The nanobody covered a patch of a BrnT family toxin from the Telluria group made up of several β-strands, a loop and nearby parts of helices. This surface offered exposed backbone for hydrogen bonding, with hydrophobic side chains lying among polar and charged ones.

Target sequence: MTIYTWDEAKRKTNLRKHGLDFADAPEVLEDSRSYSTEDTRYHYSERRFLTVGFSQGKEVAVIYAEQQNGIRIISFRKASRIERRVLLGA

Starting nanobody: EVQLVESGGGLVQPGRSLTLSCAASGFVFLIYPMGWYRQAPGKQRELVAAIQNARTIYADSVKGRFTISRDNAKNSIYLQMNSLRPEDTALYYCARGTNLYLESSYTYWGQGTQVTVSS

Co-folded model of the target and the binder:
Amino acid sequence: MTIYTWDEAKRKTNLRKHGLDFADAPEVLEDSRSYSTEDTRYHYSERRFLTVGFSQGKEVAVIYAEQQNGIRIISFRKASRIERRVLLGA
Amino acid sequence: EVQLVESGGGLVQPGRSLTLSCAASGFVFLIYPMGWYRQAPGKQRELVAAIQNARTIYADSVKGRFTISRDNAKNSIYLQMNSLRPEDTALYYCARGTNLYLESSYTYWGQGTQVTVSS
């Protein structure tokens, strides 16, 4: 069983900014249609991962970090044009 | 500590079938692509199959004969090997990557399980 955590202040900011609630992100990560990869675009202080998938019929992207017993959700937004192409080509 | 433990290897006759298993621990299994690689004596290690969610990749030499599958509840992947040939003889390794399509991302490996296909 995967444990999901997040910063509550970030959850509120993300919901205001993007209209997407971190509480819905686990279903994206667990969906068999999703695509996941390590996010190496920047030099993060921790390893970060990107999952592109679906939430309520919309193409979305979840940014998260691995923890000892779970996943910490960092950001939840609409998928970019490039991300949508990778997802739909599956 | 990342651990990958292969099992199911053995000596089989050509045309027979074998199922390999890999049990994983020490990481959040769900988020990582997993794969099977093999190495015959004197040869370079090569990709056999890889899987992430519903997405699979196969080497051309095994397409139609081998099937990779994944069980997230058991933190395991499997390789069903049908119609085995002598050229499938190799040490088979379970591997964990970070990008399904990038061979250089597979940086954690098990000890391997030997498959020998011989009359």

Residues are numbered sequentially along each chain, not by an antibody scheme. All structures and outcomes here were computed, so experiments might tell a different story.

At the start, the binder's first recognition loop, CDR1, lay against target residues including L29, F49, Y64, E66 and I71. CDR2 followed the target from S32 to S36, and CDR3 met Y35, T37 and E38. This nanobody was the first working design, meaning the best so far, from which the next design was made and against which it was judged.

## Design 1: R55V + Y101D

R55V + Y101D came out far behind in the prediction. In CDR2, R55 had hydrogen-bonded to the backbone of target R33, S34 and L87, and both it and CDR3's Y101 had rested against target Y35. The altered nanobody could not be placed with confidence, and the cost could not be assigned to either substitution alone.

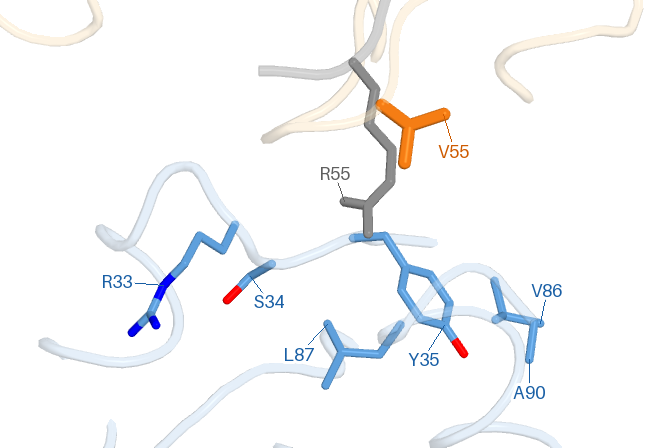
R55V is shown near target R33, S34, Y35 and L87, with the old side chain gray, the new one orange and target residues blue. The close-ups each come from a single predicted structure, whose polar contacts are dashed; the text goes by what most predictions agree on, which may be fewer bonds.

## Design 2: N99D

N99D ranked higher and became the working design. The CDR3 asparagine had only grazed target Y35 and T37, whereas aspartate hydrogen-bonded to both. A carboxylate is a good acceptor for hydroxyl groups, which probably outweighed the loss of a hydrogen bond from binder N53 to target S34.

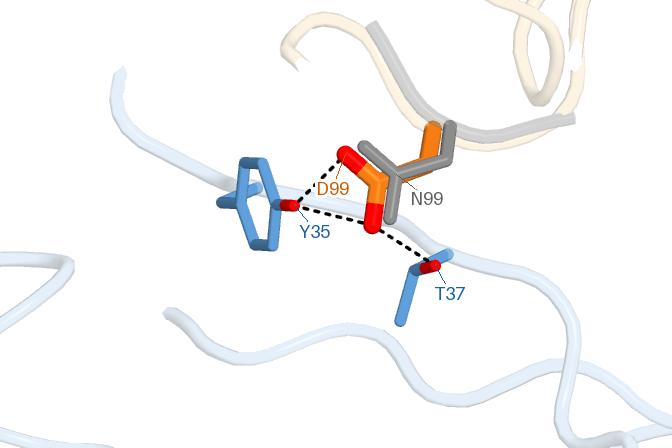
N99D is shown with target Y35 and T37.

## Design 3: D99V

The calculation strongly disfavored D99V. Valine's side chain could not hydrogen-bond to target Y35 or T37 and scarcely reached the latter. Binder T98 also lost its backbone hydrogen bonds to target T37 and E38, and binder R55 its bond to target R33. The aspartate, which was kept, seemed to steady the surrounding interface.

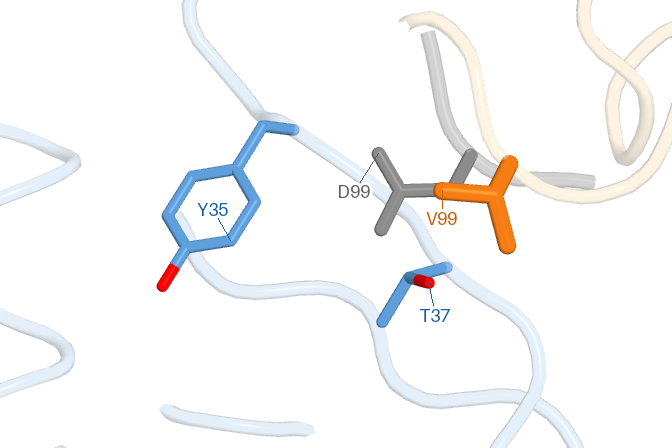
D99V appears beside target Y35 and T37.

## Design 4: V28T + R55S

V28T + R55S ranked far lower. In CDR1, threonine kept valine's contacts and added hydrogen bonds to target E66 and the backbone of Q67 and G70. Serine, however, made no lasting contact where arginine had engaged target R33, S34 and Y35. Losing that reach was a plausible cause, although this pair did not isolate it.

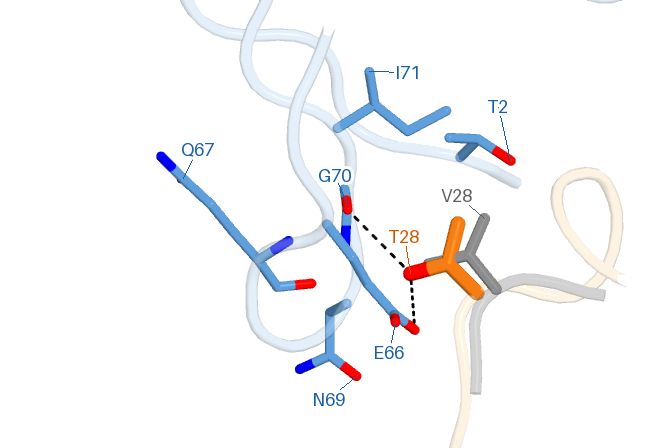
V28T is shown among target E66, Q67, G70 and I71.

## Design 5: Y32W + T98P

Y32W + T98P was heavily disfavored by the calculation. Binder Y32 had lain against target F49 and hydrogen-bonded to E66, while the backbone of binder T98 had bonded to target T37 and E38. No reliable arrangement of the new complex emerged. Tryptophan lacks tyrosine's hydroxyl and proline has no backbone NH, so either might have broken these bonds.

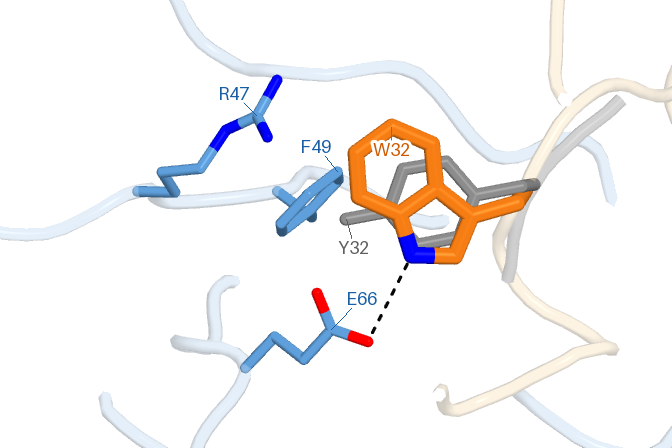
Y32W is drawn with target R47, F49 and E66.

## Design 6: A54Y + R96K

With A54Y + R96K, the design fell far behind in the prediction. Binder A54 had sat against target S32, bonded backbone to backbone, and binder R96 had been near the similarly positive target R47. The new contacts were too uncertain to read. Lysine preserved the charge, so crowding by tyrosine seemed the likelier explanation, though an unproven one.

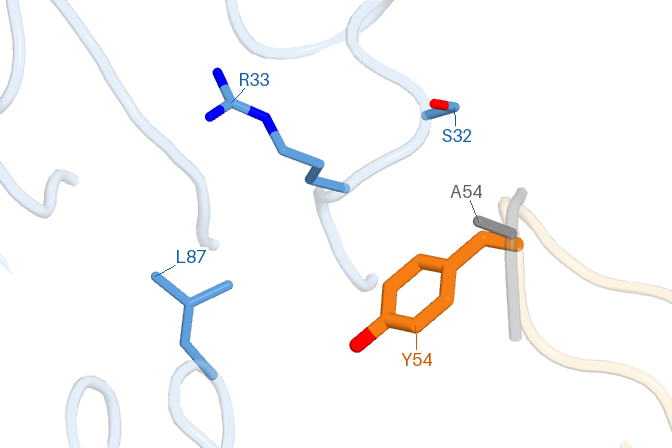
A54Y appears near target S32, R33 and L87.

## Design 7: L30F + Q52L

L30F + Q52L came out ahead in the prediction, and both substitutions were carried forward. In CDR1, L30 had contacted target L29, while phenylalanine also reached T2, E30 and I71. In CDR2, L52 gave up glutamine's hydrogen bond to the target S36 backbone but lay against both Y35 and S36. Broader nonpolar contact at either site may have explained the gain, even as binder I31 lost touch with target E66.

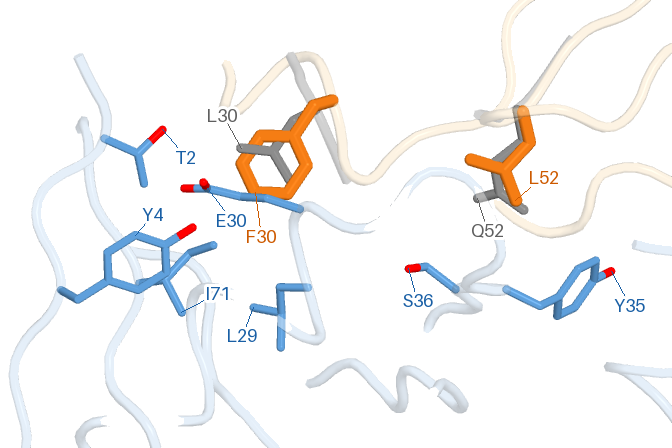
L30F + Q52L is shown with target T2, L29, E30, Y35, S36 and I71.

## Design 8: V28I

V28I ranked about level with the working design and was not adopted. Isoleucine kept the backbone hydrogen bond and contact with target E66 but lost G70 and I71, while binder I31 regained target E66. These shifts may have offset one another.

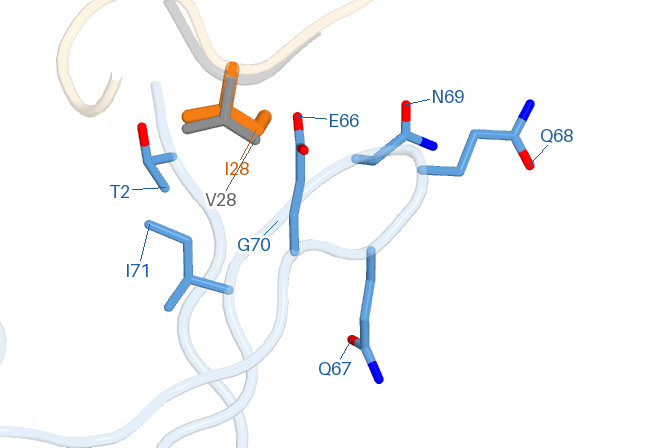
V28I is drawn beside target E66, G70 and I71.

## Design 9: F30H + Y101V

F30H + Y101V ranked much lower. Binder F30 had spanned target T2, L29, E30 and I71, and binder Y101 had leaned on target Y35. The prediction gave no trustworthy placement afterward. A more polar ring at 30 or a missing ring at 101 could each have weakened the packing.

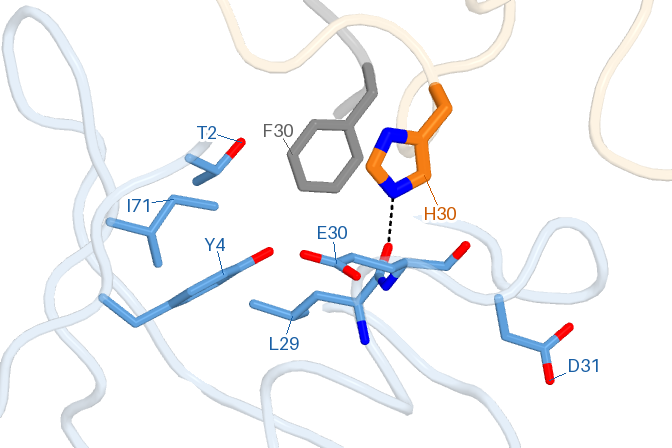
F30H appears among target T2, L29, E30 and I71.

## Design 10: P33A

The calculation favored P33A, which joined the working design. Neither proline nor alanine at this CDR1 position touched the target consistently. Elsewhere, binder I31 recovered contact with target E66, and binder T98 gained a hydrogen bond to target E38 and contact with F49. The benefit was probably indirect, with the loops settling differently once proline's constraint was lifted.

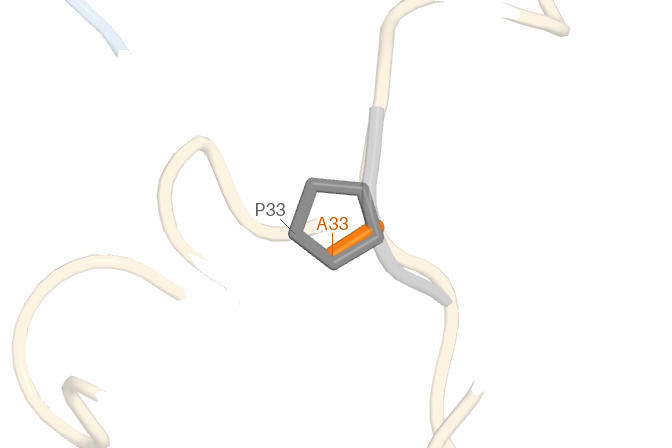
P33A is shown with no target residue close enough to be drawn.

## Design 11: L52N + Y101F

L52N + Y101F finished far behind in the prediction. Both original binder residues had pressed against target Y35, and both replacements only brushed it. Binder F30 and A54 also lost packing against target I71 and S32, respectively, and binder N53 lost its bond to the target S34 backbone. A looser fit around Y35 may have spread, though neither substitution was tested alone.

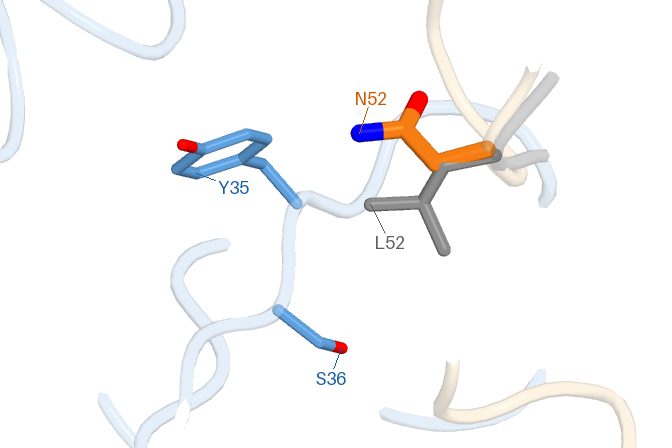
L52N is drawn with target Y35 and S36.

## Design 12: A54S

A54S left the ranking essentially unchanged, so alanine stayed. Serine preserved the contacts with target S32 and added a hydrogen bond to its backbone, while binder Y32 gained one to target R47. Polar groups must give up water to form such bonds, which may explain the lack of benefit.

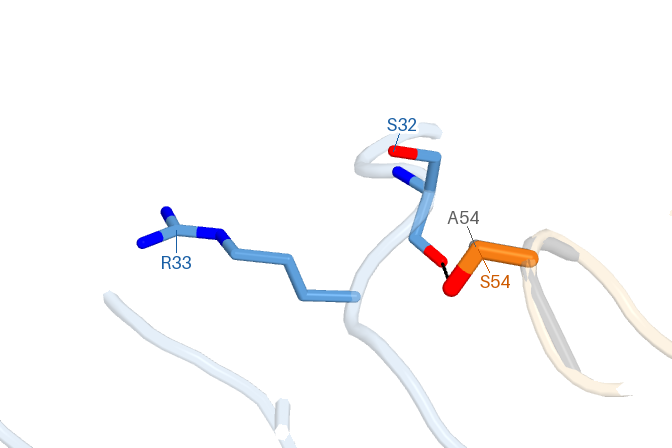
A54S appears beside target S32 and R33.

## Design 13: V28T

On its own, V28T ranked lower. Threonine again added a hydrogen bond to target E66, but this time lost contact with G70 and lacked the bonds to the Q67 and G70 backbone seen in design 4. Since isoleucine had been tolerated, this position seemed to prefer a nonpolar side chain.

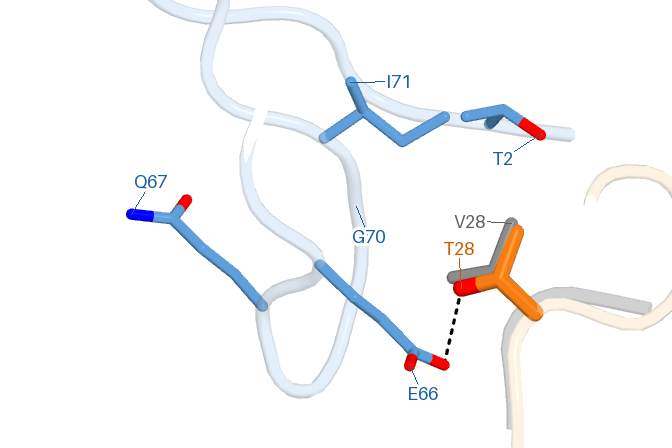
V28T is shown near target E66, Q67, G70 and I71.

## Design 14: F30I + L52Q

F30I + L52Q was computed to be unfavorable. Of phenylalanine's target partners, isoleucine retained only I71. Glutamine restored its bond to the target S36 backbone but left Y35, as did binder L100, and binder T98 lost hydrogen bonds to target T37 and E38. Although binder I31 gained target I71, the result agreed with design 7 in favoring F30 and L52 as a pair.

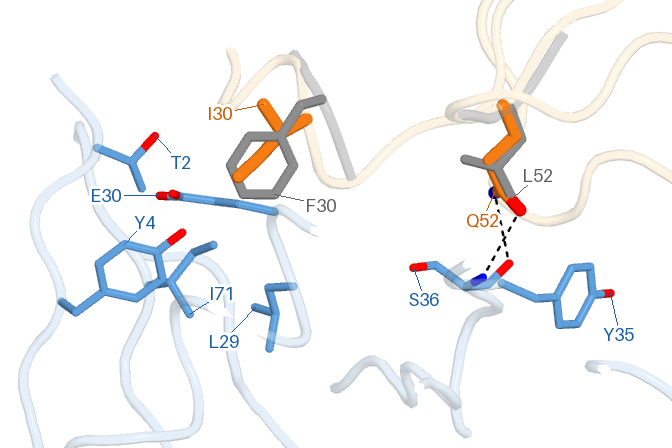
F30I + L52Q is drawn with target T2, L29, E30, Y35, S36 and I71.

## Design 15: F27Y + N53H

The calculation placed F27Y + N53H far lower. Binder F27 had only skimmed target E66, and tyrosine found no steady partner. At binder position 53, histidine touched target S32, S34 and Y35 and hydrogen-bonded to S36, but lacked asparagine's bond to the S34 backbone. Hydrogen bonds from binder R55 to that backbone and binder T98 to target E38 also vanished, as did binder I31's contact with target E66. The larger ring may have displaced its neighbors, but a cost from F27Y could not be excluded.

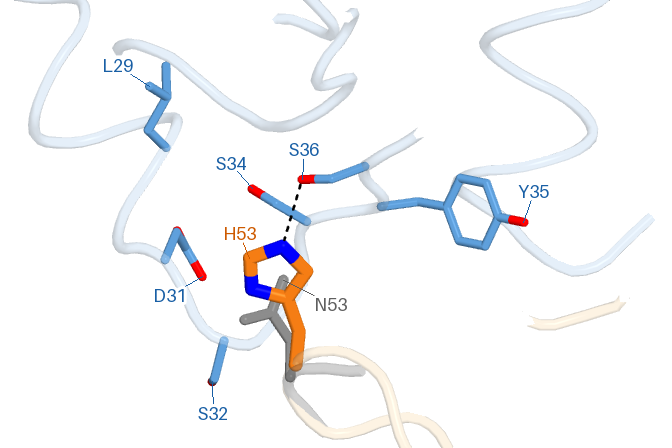
N53H appears among target S32, S34, Y35 and S36.

## Design 16: R96Q

R96Q came out behind in the prediction. It removed a positive charge in CDR3 close to target R47, and glutamine made no persistent target contact. Relieving that repulsion might have been expected to help, so the contacts did not explain the result.

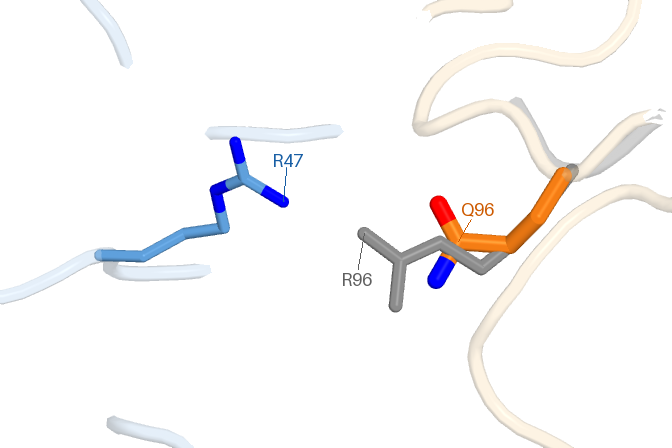
R96Q is shown with target R47.

## What this target wants from a binder

The best overall was design 10, which carried L30F + P33A + Q52L + N99D. It ranked far higher than the starting nanobody, and its interface was predicted with confidence.

Final nanobody: EVQLVESGGGLVQPGRSLTLSCAASGFVFFIYAMGWYRQAPGKQRELVAAILNARTIYADSVKGRFTISRDNAKNSIYLQMNSLRPEDTALYYCARGTDLYLESSYTYWGQGTQVTVSS

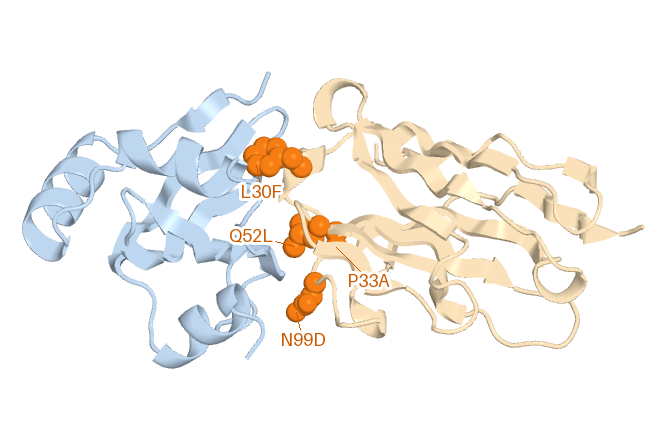
The whole final complex is shown with the target pale blue, the binder pale orange and the side chains that differ from the start as orange spheres.

In CDR1, the predictions favored hydrophobic cover: valine or isoleucine at 28 beside target E66, phenylalanine at 30 across target L29 and I71, and I31 and Y32 against target F49. Alanine was preferred to proline at binder position 33.

Along target S32 to E38, they favored hydrogen bonds to the backbone, supplied by binder N53, a small residue at 54, the long R55 and T98. Target Y35 was surrounded by binder L52, R55, L100 and Y101. The clearest single preference was for aspartate at binder position 99, bonding to target Y35 and T37.

The predictions argued against valine at binder position 99, threonine at 28 and glutamine at 96. With less certainty, because these substitutions came in pairs, they also argued against shortening R55, enlarging Y32, N53 or A54, putting proline at 98, or replacing F30, L52 or Y101. Overall, they favored keeping the backbone bonds and the packing around them over simply adding hydrogen bonds.